Biochemist: How does a small helical binder hold a surface where acidic and basic side chains lie among aromatic and aliphatic ones? It has to cover the greasy parts without leaving polar groups stripped of water and unpaired. The target is a DUF3775 domain-containing protein from the Terrabacteria group, possibly just one domain of it.

The target sequence is: MQEFVCSISRKDLQDLADLAMQVYRNPDELPFTYFRPIRDRLFSWGFDAIKDAQAVMYLGRGDYDSYQIARNDLEDSGWLSPEIEINSLDKIPLGEYLQAGISKMKSTDWA

The starting minibinder, of 91 residues, is: MSEGERRREERHRLRRENREEAVERTLREAEEFLRDPENRGERYEEARKYVEELRRAESAQEKLRLFALIATAMYGREGALEYLARAFKDP

The predicted pose of the binder on its target:
């Protein structure tokens, strides 16, 4: 198992979670461009950040027992392109999942 | 089997199936794009180039990388992002 560190700071990841809670506040009335703020922020951070955010999201959803297990399993399944991978994060409960994932991460998971 | 393990296995299976279907769909759309003489131009030549490279590609990762480039040539960056979101959304 490879050791990974999340390239996104805890503060930035919490800010992303807060943004996601705002974006999906009214899921029945999403404007056409609703995902752009989340997508643009993650693109500005880079592909590694998209990978890290996926791991935190799936950890928070309960798919994995730890950040290291989540991040390794995603790495082992392989990556497509950033343009494709970003879309896994387009989920109505994204903010809740990110927040839960942050709370499950250990100090050694952060850079 | 725990709920998390069940979700993970389902995600892996669906991801594999979605990749295969998306490649087939994009090849059909690229062939249609290339048959239409109204599409001749810079984007046409880019799409044709990447379709030829895709046919020679041997690894799944290379094929999927070329797939994203073909979508970008056909639809522009924003159109490709929308197309890829529908084609590759993981559970």
């Amino acid at each position: 198992m490879q050791e990974f560190v999340c390239s996104i700071s805890r503060k930035d990841l919490q800010d992303l979670a807060d943004l996601a809670m705002q974006v999906y506040r009214n899921p029945d009335e999403l404007p056409f461009t609703y995902f752009r703020p989340i997508r643009d922020r993650l693109f500005s951070w880079g592909f590694d950040a998209i990978k890290d955010a996926q791991a935190v999201m799936y950890l928070g959803r309960g798919d994995y027992d730890s950040y290291q297990i989540a991040r390794n399993d995603l790495e082992d399944s392989g990556w497509l392109s950033p343009e494709i991978e970003i879309n896994s994060l387009d989920k109505i409960p994204l903010g809740e999942y990110l927040q839960a994932g942050i709370s499950k991460m250990k100090s050694t998971d952060w850079a | 089997m725990s709920e998390g393990e069940r979700r993970r296995e389902e995600r892996h299976r669906l991801r594999r199936e979605n990749r295969e279907e998306a490649v087939e769909r994009t090849l059909r759309e690229a062939e249609e794009f290339l048959r239409d003489p109204e599409n001749r131009g810079e984007r046409y030549e880019e799409a044709r180039k990447y379709v030829e490279e895709l046919r020679r590609a041997e690894s799944a990762q290379e094929k999927l990388r070329l797939f994203a480039l073909i979508a970008t040539a056909m639809y522009g960056r924003e159109g490709a992002l929308e197309y890829l979101a529908r084609a590759f959304k993981d559970p």

Structural biologist: All the structures and binding outcomes here are predictions, with no experimental measurements behind them. Each round makes one substitution in the best design so far, the incumbent, and is judged against it. The starting design has no reliable bound pose.

Biochemist: The first round is L84A, in binder helix 4. What happens?

Structural biologist: L84 has no contacts we can trust, and predicted binding is essentially unchanged. The alanine rests against target I84, but that brings no clear advantage, so the starting design stays.

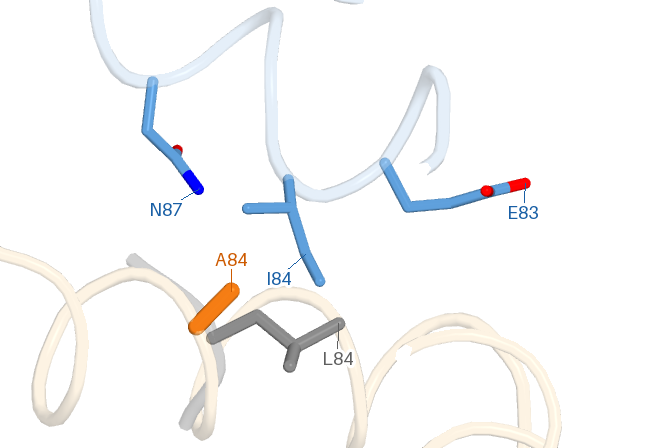
L84A near target E83, I84 and N87, with the old side chain gray, the new one orange and target residues blue. These views use one predicted model apiece and draw its polar contacts as dashes; some don't hold up in repeat predictions, and the text doesn't count them.

Biochemist: What about F88H, in the loop near the binder's C terminus?

Structural biologist: The partners of F88 are likewise unknown. Predicted affinity stays about level, and the complex remains too uncertain to interpret.

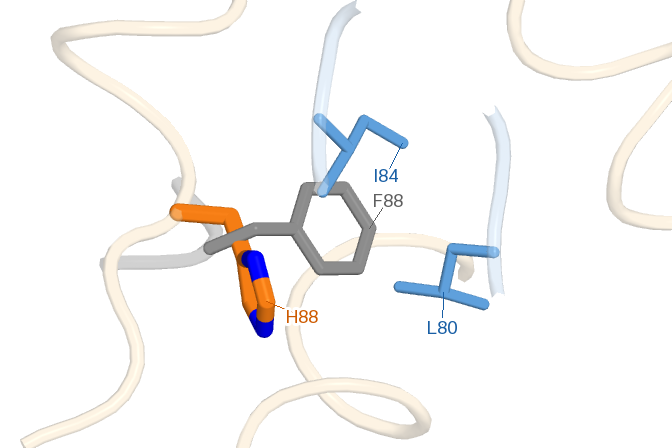
F88H with target L80 and I84.

Biochemist: And L81S, putting a small polar residue in helix 4?

Structural biologist: The leucine cannot be placed on the target either, and again predicted binding hardly moves. The serine only grazes target R39.

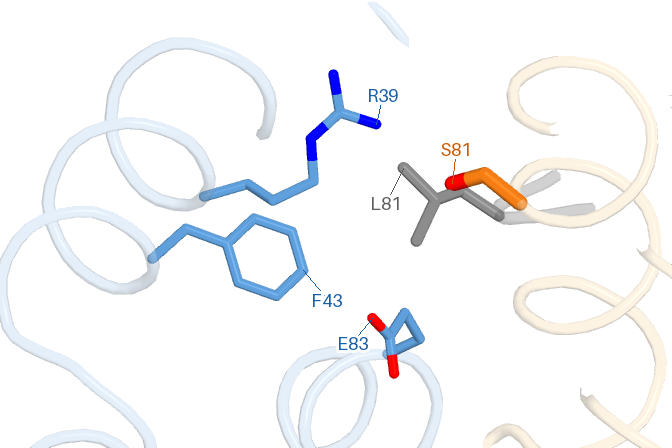
L81S beside target R39, F43 and E83.

Biochemist: In helix 1, what does R15Y do?

Structural biologist: R15 has no dependable partner at this stage. The substitution is computed to be unfavorable. It trades a positive charge for an aromatic ring, but with the pose still unsettled, contacts cannot explain the loss.

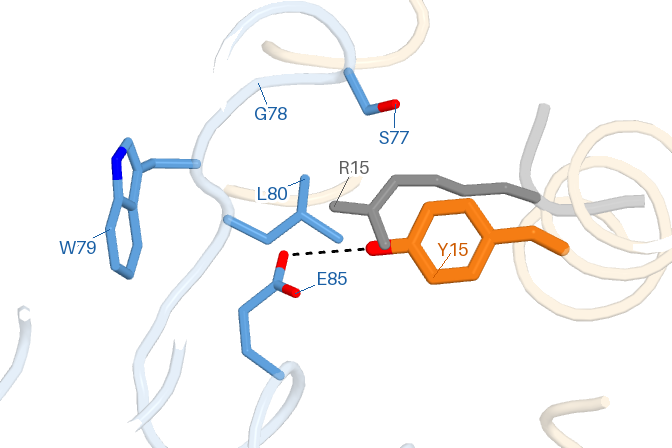
R15Y with target S77, G78, W79, L80 and E85.

Biochemist: And R11I, one turn earlier?

Structural biologist: The contacts of R11 are just as uncertain. Predicted binding is weaker with isoleucine, and no trustworthy pose emerges. Losing charge and reach may matter, but that is conjecture.

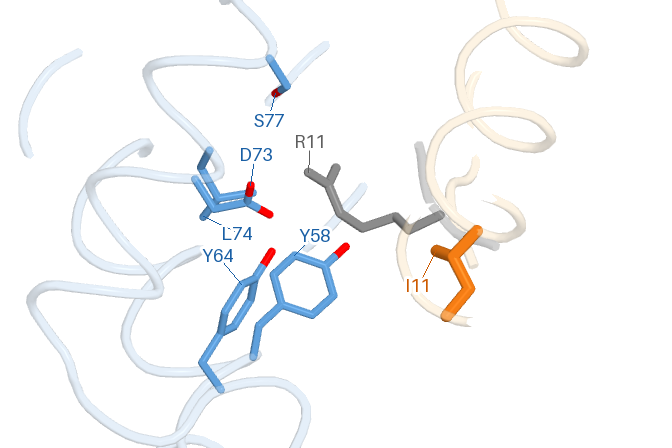
R11I with target Y58, Y64, D73, L74 and S77.

Biochemist: Back in helix 4, how does A85H fare?

Structural biologist: The alanine has no assignable contacts. Predicted affinity increases greatly, and this becomes the incumbent. H85 nestles against target Y34, F35, N87 and D90, and hydrogen bonds to that aspartate. Histidine probably suits this mixed patch because it offers a flat ring to the aromatics and a polar nitrogen to the carboxylate. A methyl group offers neither.

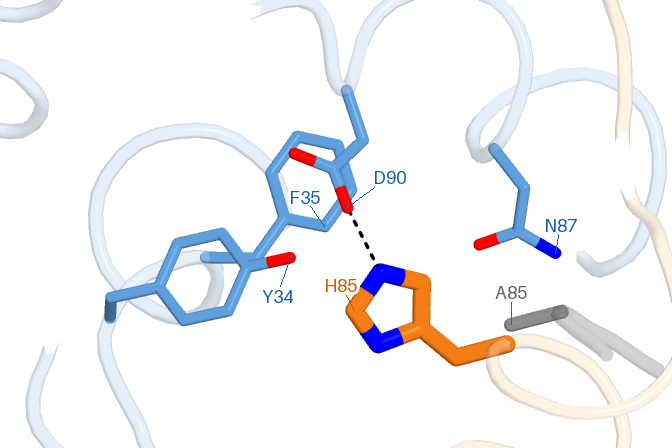
A85H among target Y34, F35, N87 and D90.

Biochemist: With H85 carried forward, what about R8W in helix 1?

Structural biologist: R8 hydrogen bonds to the backbone of target D63 and lies against target Y64. With tryptophan, predicted binding is reduced. The indole keeps the Y64 contact and hydrogen bonds to target D73, while binder R7 no longer sits near the like charge of target R61. Apparently these changes do not repay the loss of arginine's charge and its bond to the backbone.

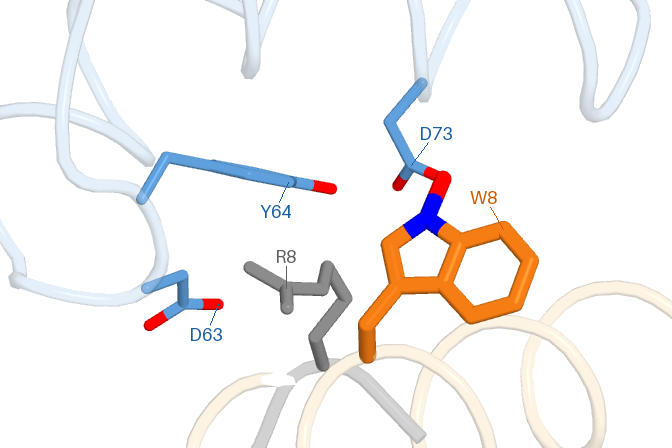
R8W beside target D63, Y64 and D73.

Biochemist: G4L adds a side chain near the start of that helix. What follows?

Structural biologist: The glycine just brushes target G62 and D63. Predicted affinity decreases. Leucine presses on D63, but binder R8 loses its hydrogen bond to that residue's backbone, and binder R11 loses its salt bridge to it. A nonpolar contact seems to displace interactions better suited to an aspartate.

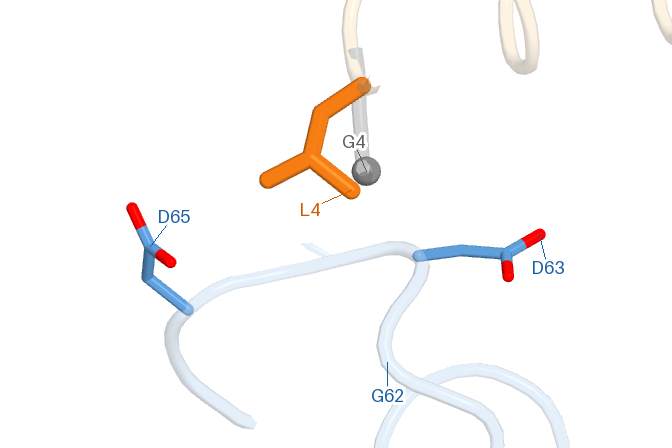
G4L near target G62, D63 and D65.

Biochemist: And P91W, at the binder's other end?

Structural biologist: The backbone of this loop proline hydrogen bonds to target Y58. Replacing it is computed to be unfavorable. Tryptophan lies across target L80, I84 and S88, its backbone bonds to target K91, and binder R15 gains a bond to the backbone of target G78. However, the Y58 bond goes, and binder D90 loses its packing and hydrogen bond with target S88. The rearranged tail may give up more than it gains.

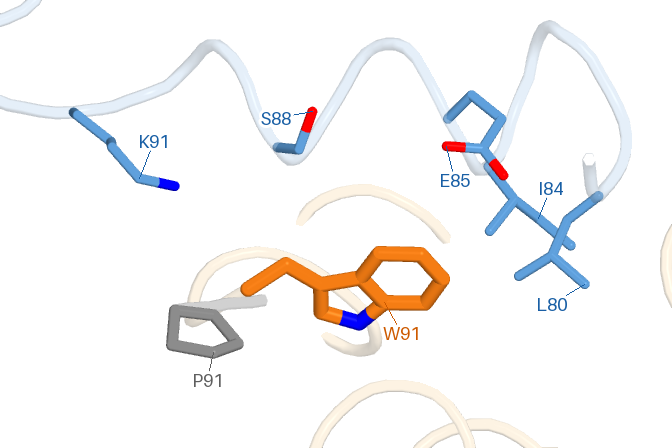
P91W with target L80, I84, E85, S88 and K91.

Biochemist: What does L64S do in helix 3?

Structural biologist: The leucine leans on target L80. Predicted binding is stronger with serine, so this is the new incumbent. Serine still touches L80 and adds a hydrogen bond to the backbone of target S81, while binder A68 and R77 now meet target E83. The smaller polar residue plausibly lets the surfaces draw closer.

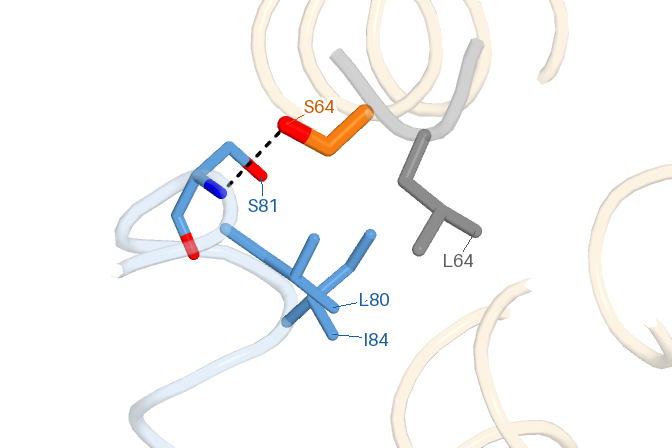
L64S beside target L80, S81 and I84.

Biochemist: And the same exchange in helix 4, L84S?

Structural biologist: In this incumbent, L84 sits against target E83 and I84, and its backbone hydrogen bonds to target N87. Predicted binding is reduced. Serine keeps that bond and adds others to N87 and the E83 backbone, and binder R11 is no longer close to target R61. But leucine's packing is gone, and hydrogen bonds that must compete with water are probably poor compensation.

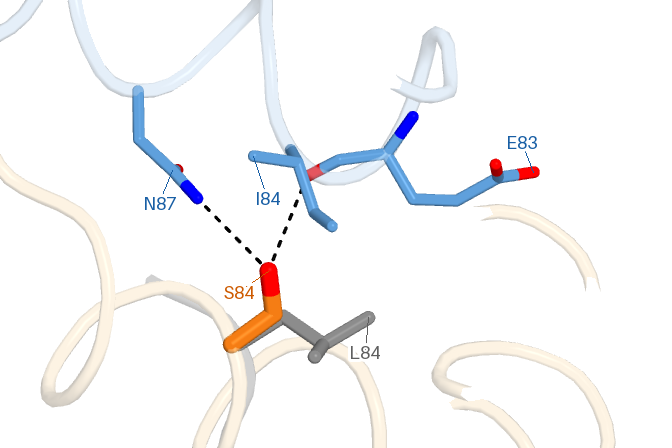
L84S with target E83, I84 and N87.

Biochemist: How about A68V, in helix 3?

Structural biologist: A68 touches target E83. Valine is computed to be favorable and is carried forward. It keeps that contact, while binder S64 and the backbone of binder R65 gain hydrogen bonds to target S81, although binder H85 stops packing against target D90. A little extra bulk may seat helix 3 more snugly.

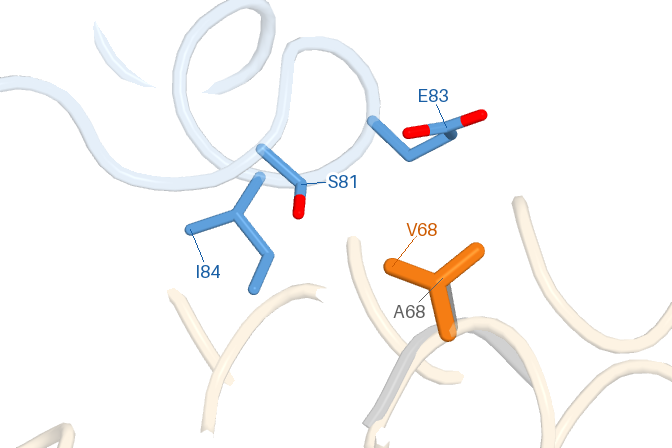
A68V near target S81, E83 and I84.

Biochemist: What happens with an aromatic ring in helix 4, L81F?

Structural biologist: L81 contacts target R39, F43 and E83. Predicted binding is about the same, so leucine stays. Phenylalanine has the same neighbors, and binder E82 picks up a contact with target F32. The ring seems to add little to what leucine provides.

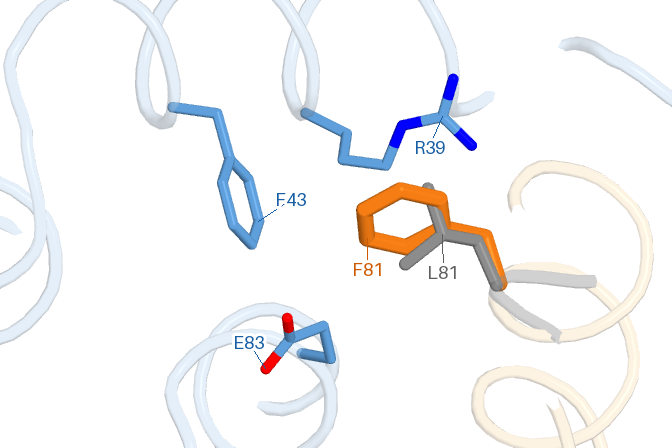
L81F among target R39, F43 and E83.

Biochemist: And the reverse exchange in helix 3, F67L?

Structural biologist: F67 has no persistent contact with the target. Predicted affinity increases, making this the incumbent. Leucine has no lasting contact either, but binder H85 regains its packing against target D90, binder D90 forms a salt bridge with target K91, and the backbone of binder P91 bonds to target R61. The effect looks indirect, perhaps through the binder's internal packing.

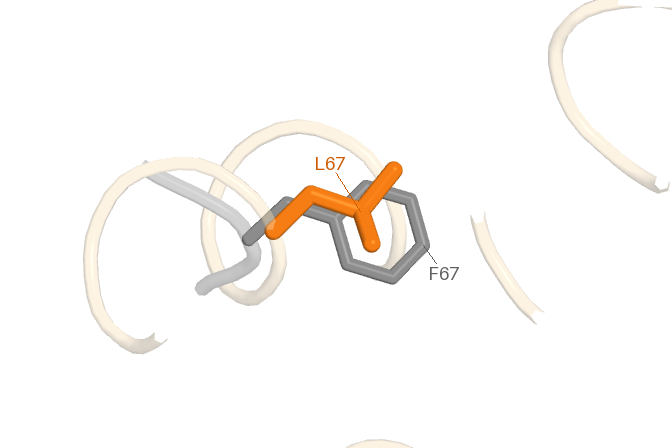
F67L, with no target residue close enough to be drawn.

Biochemist: E82Y removes a charge from helix 4. What is the result?

Structural biologist: E82 forms salt bridges with target R36 and R39. Predicted binding is effectively unchanged, and the incumbent stands. Tyrosine gives up the bridges and settles against target F32, so either that compensates or the bridges contribute little.

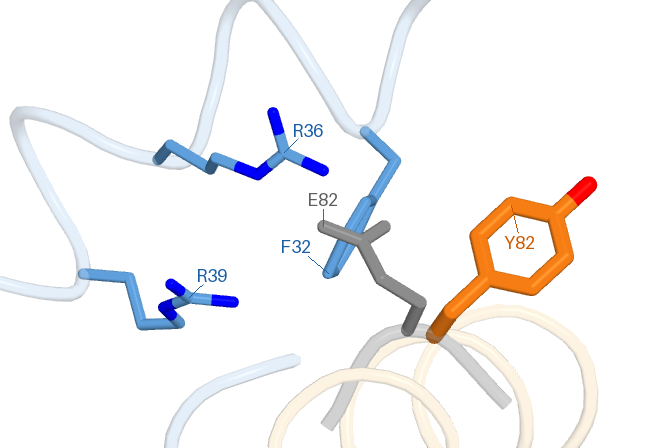
E82Y beside target F32, R36 and R39.

Biochemist: What about L84Y, in the same helix?

Structural biologist: L84 now rests on target I84, its backbone still bonded to target N87. Predicted binding is far weaker. Tyrosine retains both interactions, so the contacts do not explain the drop. One possibility is that a long, rigid, polar-tipped ring fits poorly where leucine fits well.

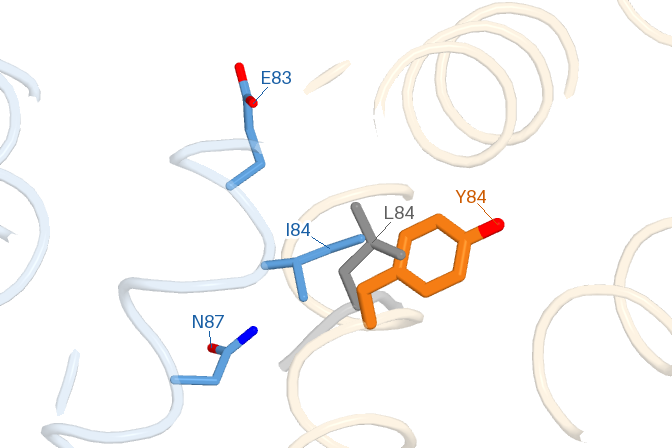
L84Y near target E83, I84 and N87.

Biochemist: And E82N, with a short neutral amide?

Structural biologist: This again replaces the glutamate that pairs with target R36 and R39. Predicted affinity holds roughly steady, and E82 is kept. Asparagine makes only glancing contact with R39, which suggests those bridges have little net value, as is common for ion pairs exposed to water.

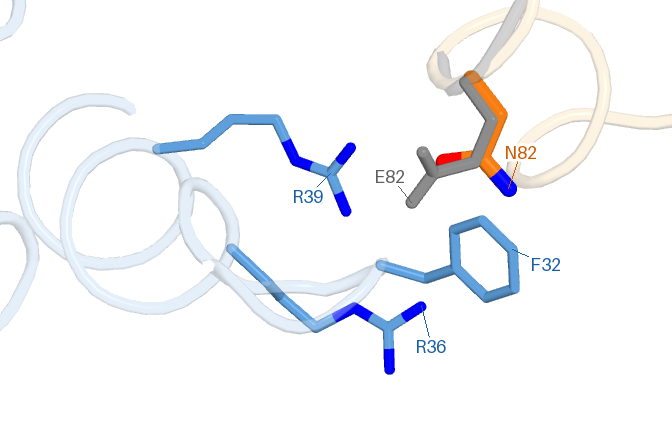
E82N with target F32, R36 and R39.

Biochemist: In helix 1, how does R7L fare?

Structural biologist: R7 lies against target D63 and forms a salt bridge with it. It also hydrogen bonds to the backbone of target R61, close to that residue's positive charge. Predicted binding is practically unchanged, so arginine remains. Leucine keeps the packing against D63, and binder K89 gains a hydrogen bond to target Y34. Lost attraction and relieved repulsion may roughly cancel.

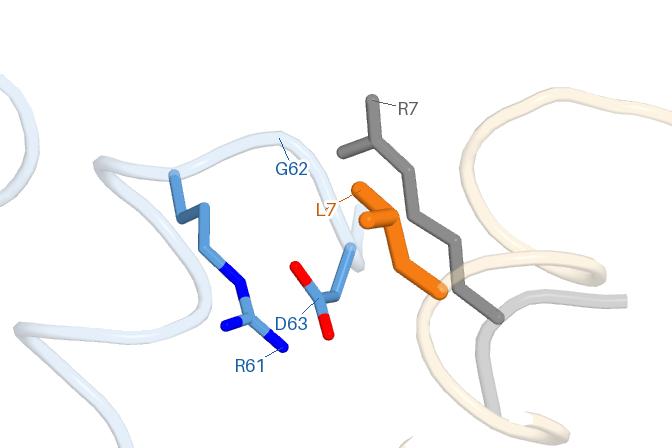
R7L beside target R61, G62 and D63.

Biochemist: Which design comes out best overall?

Structural biologist: The one carrying A85H, L64S, A68V and F67L. Its predicted binding is far stronger than the starting design's, and its interface is modelled with confidence.

Its sequence is: MSEGERRREERHRLRRENREEAVERTLREAEEFLRDPENRGERYEEARKYVEELRRAESAQEKSRLLVLIATAMYGREGALEYLHRAFKDP

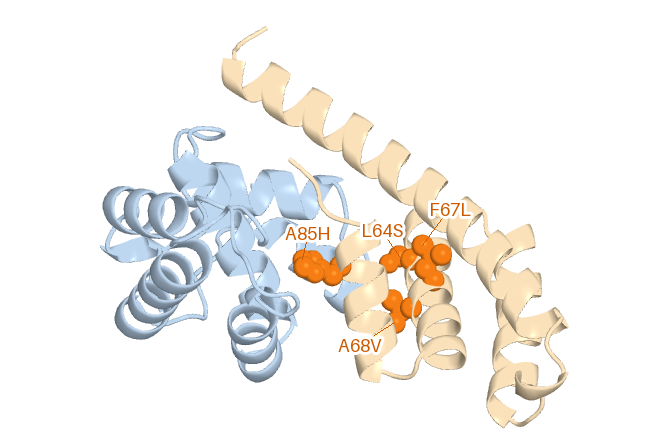
The whole final complex, with the target pale blue, the binder pale orange and side chains that differ from the start as orange spheres.

Biochemist: So what does this target want from a binder?

Structural biologist: The predictions favor histidine at binder position 85, the source of the largest gain, where one ring meets target Y34 and F35 and bonds to target D90. Beside it they favor leucine at 84, against target I84. Alanine makes little difference there in the unsettled starting design, but with H85 present serine is unfavorable and tyrosine much more so. Binder position 81 accepts leucine or phenylalanine. In helix 3, the preferences are serine at 64 to bond with target S81, valine at 68 against target E83 and I84, and leucine at 67, away from direct contact.

In helix 1, the predictions favor keeping arginine at 8, 11 and 15. In the final model, R8 bonds to the backbone of target D63, R11 pairs with target D63 and D73, and R15 pairs with target E85. Not every charge is needed, since binder R7 and E82 tolerate the replacements tried. What the predictions disfavor is bulk at the binder's ends, such as leucine at 4 or tryptophan at 91, where new packing comes at the expense of existing polar contacts.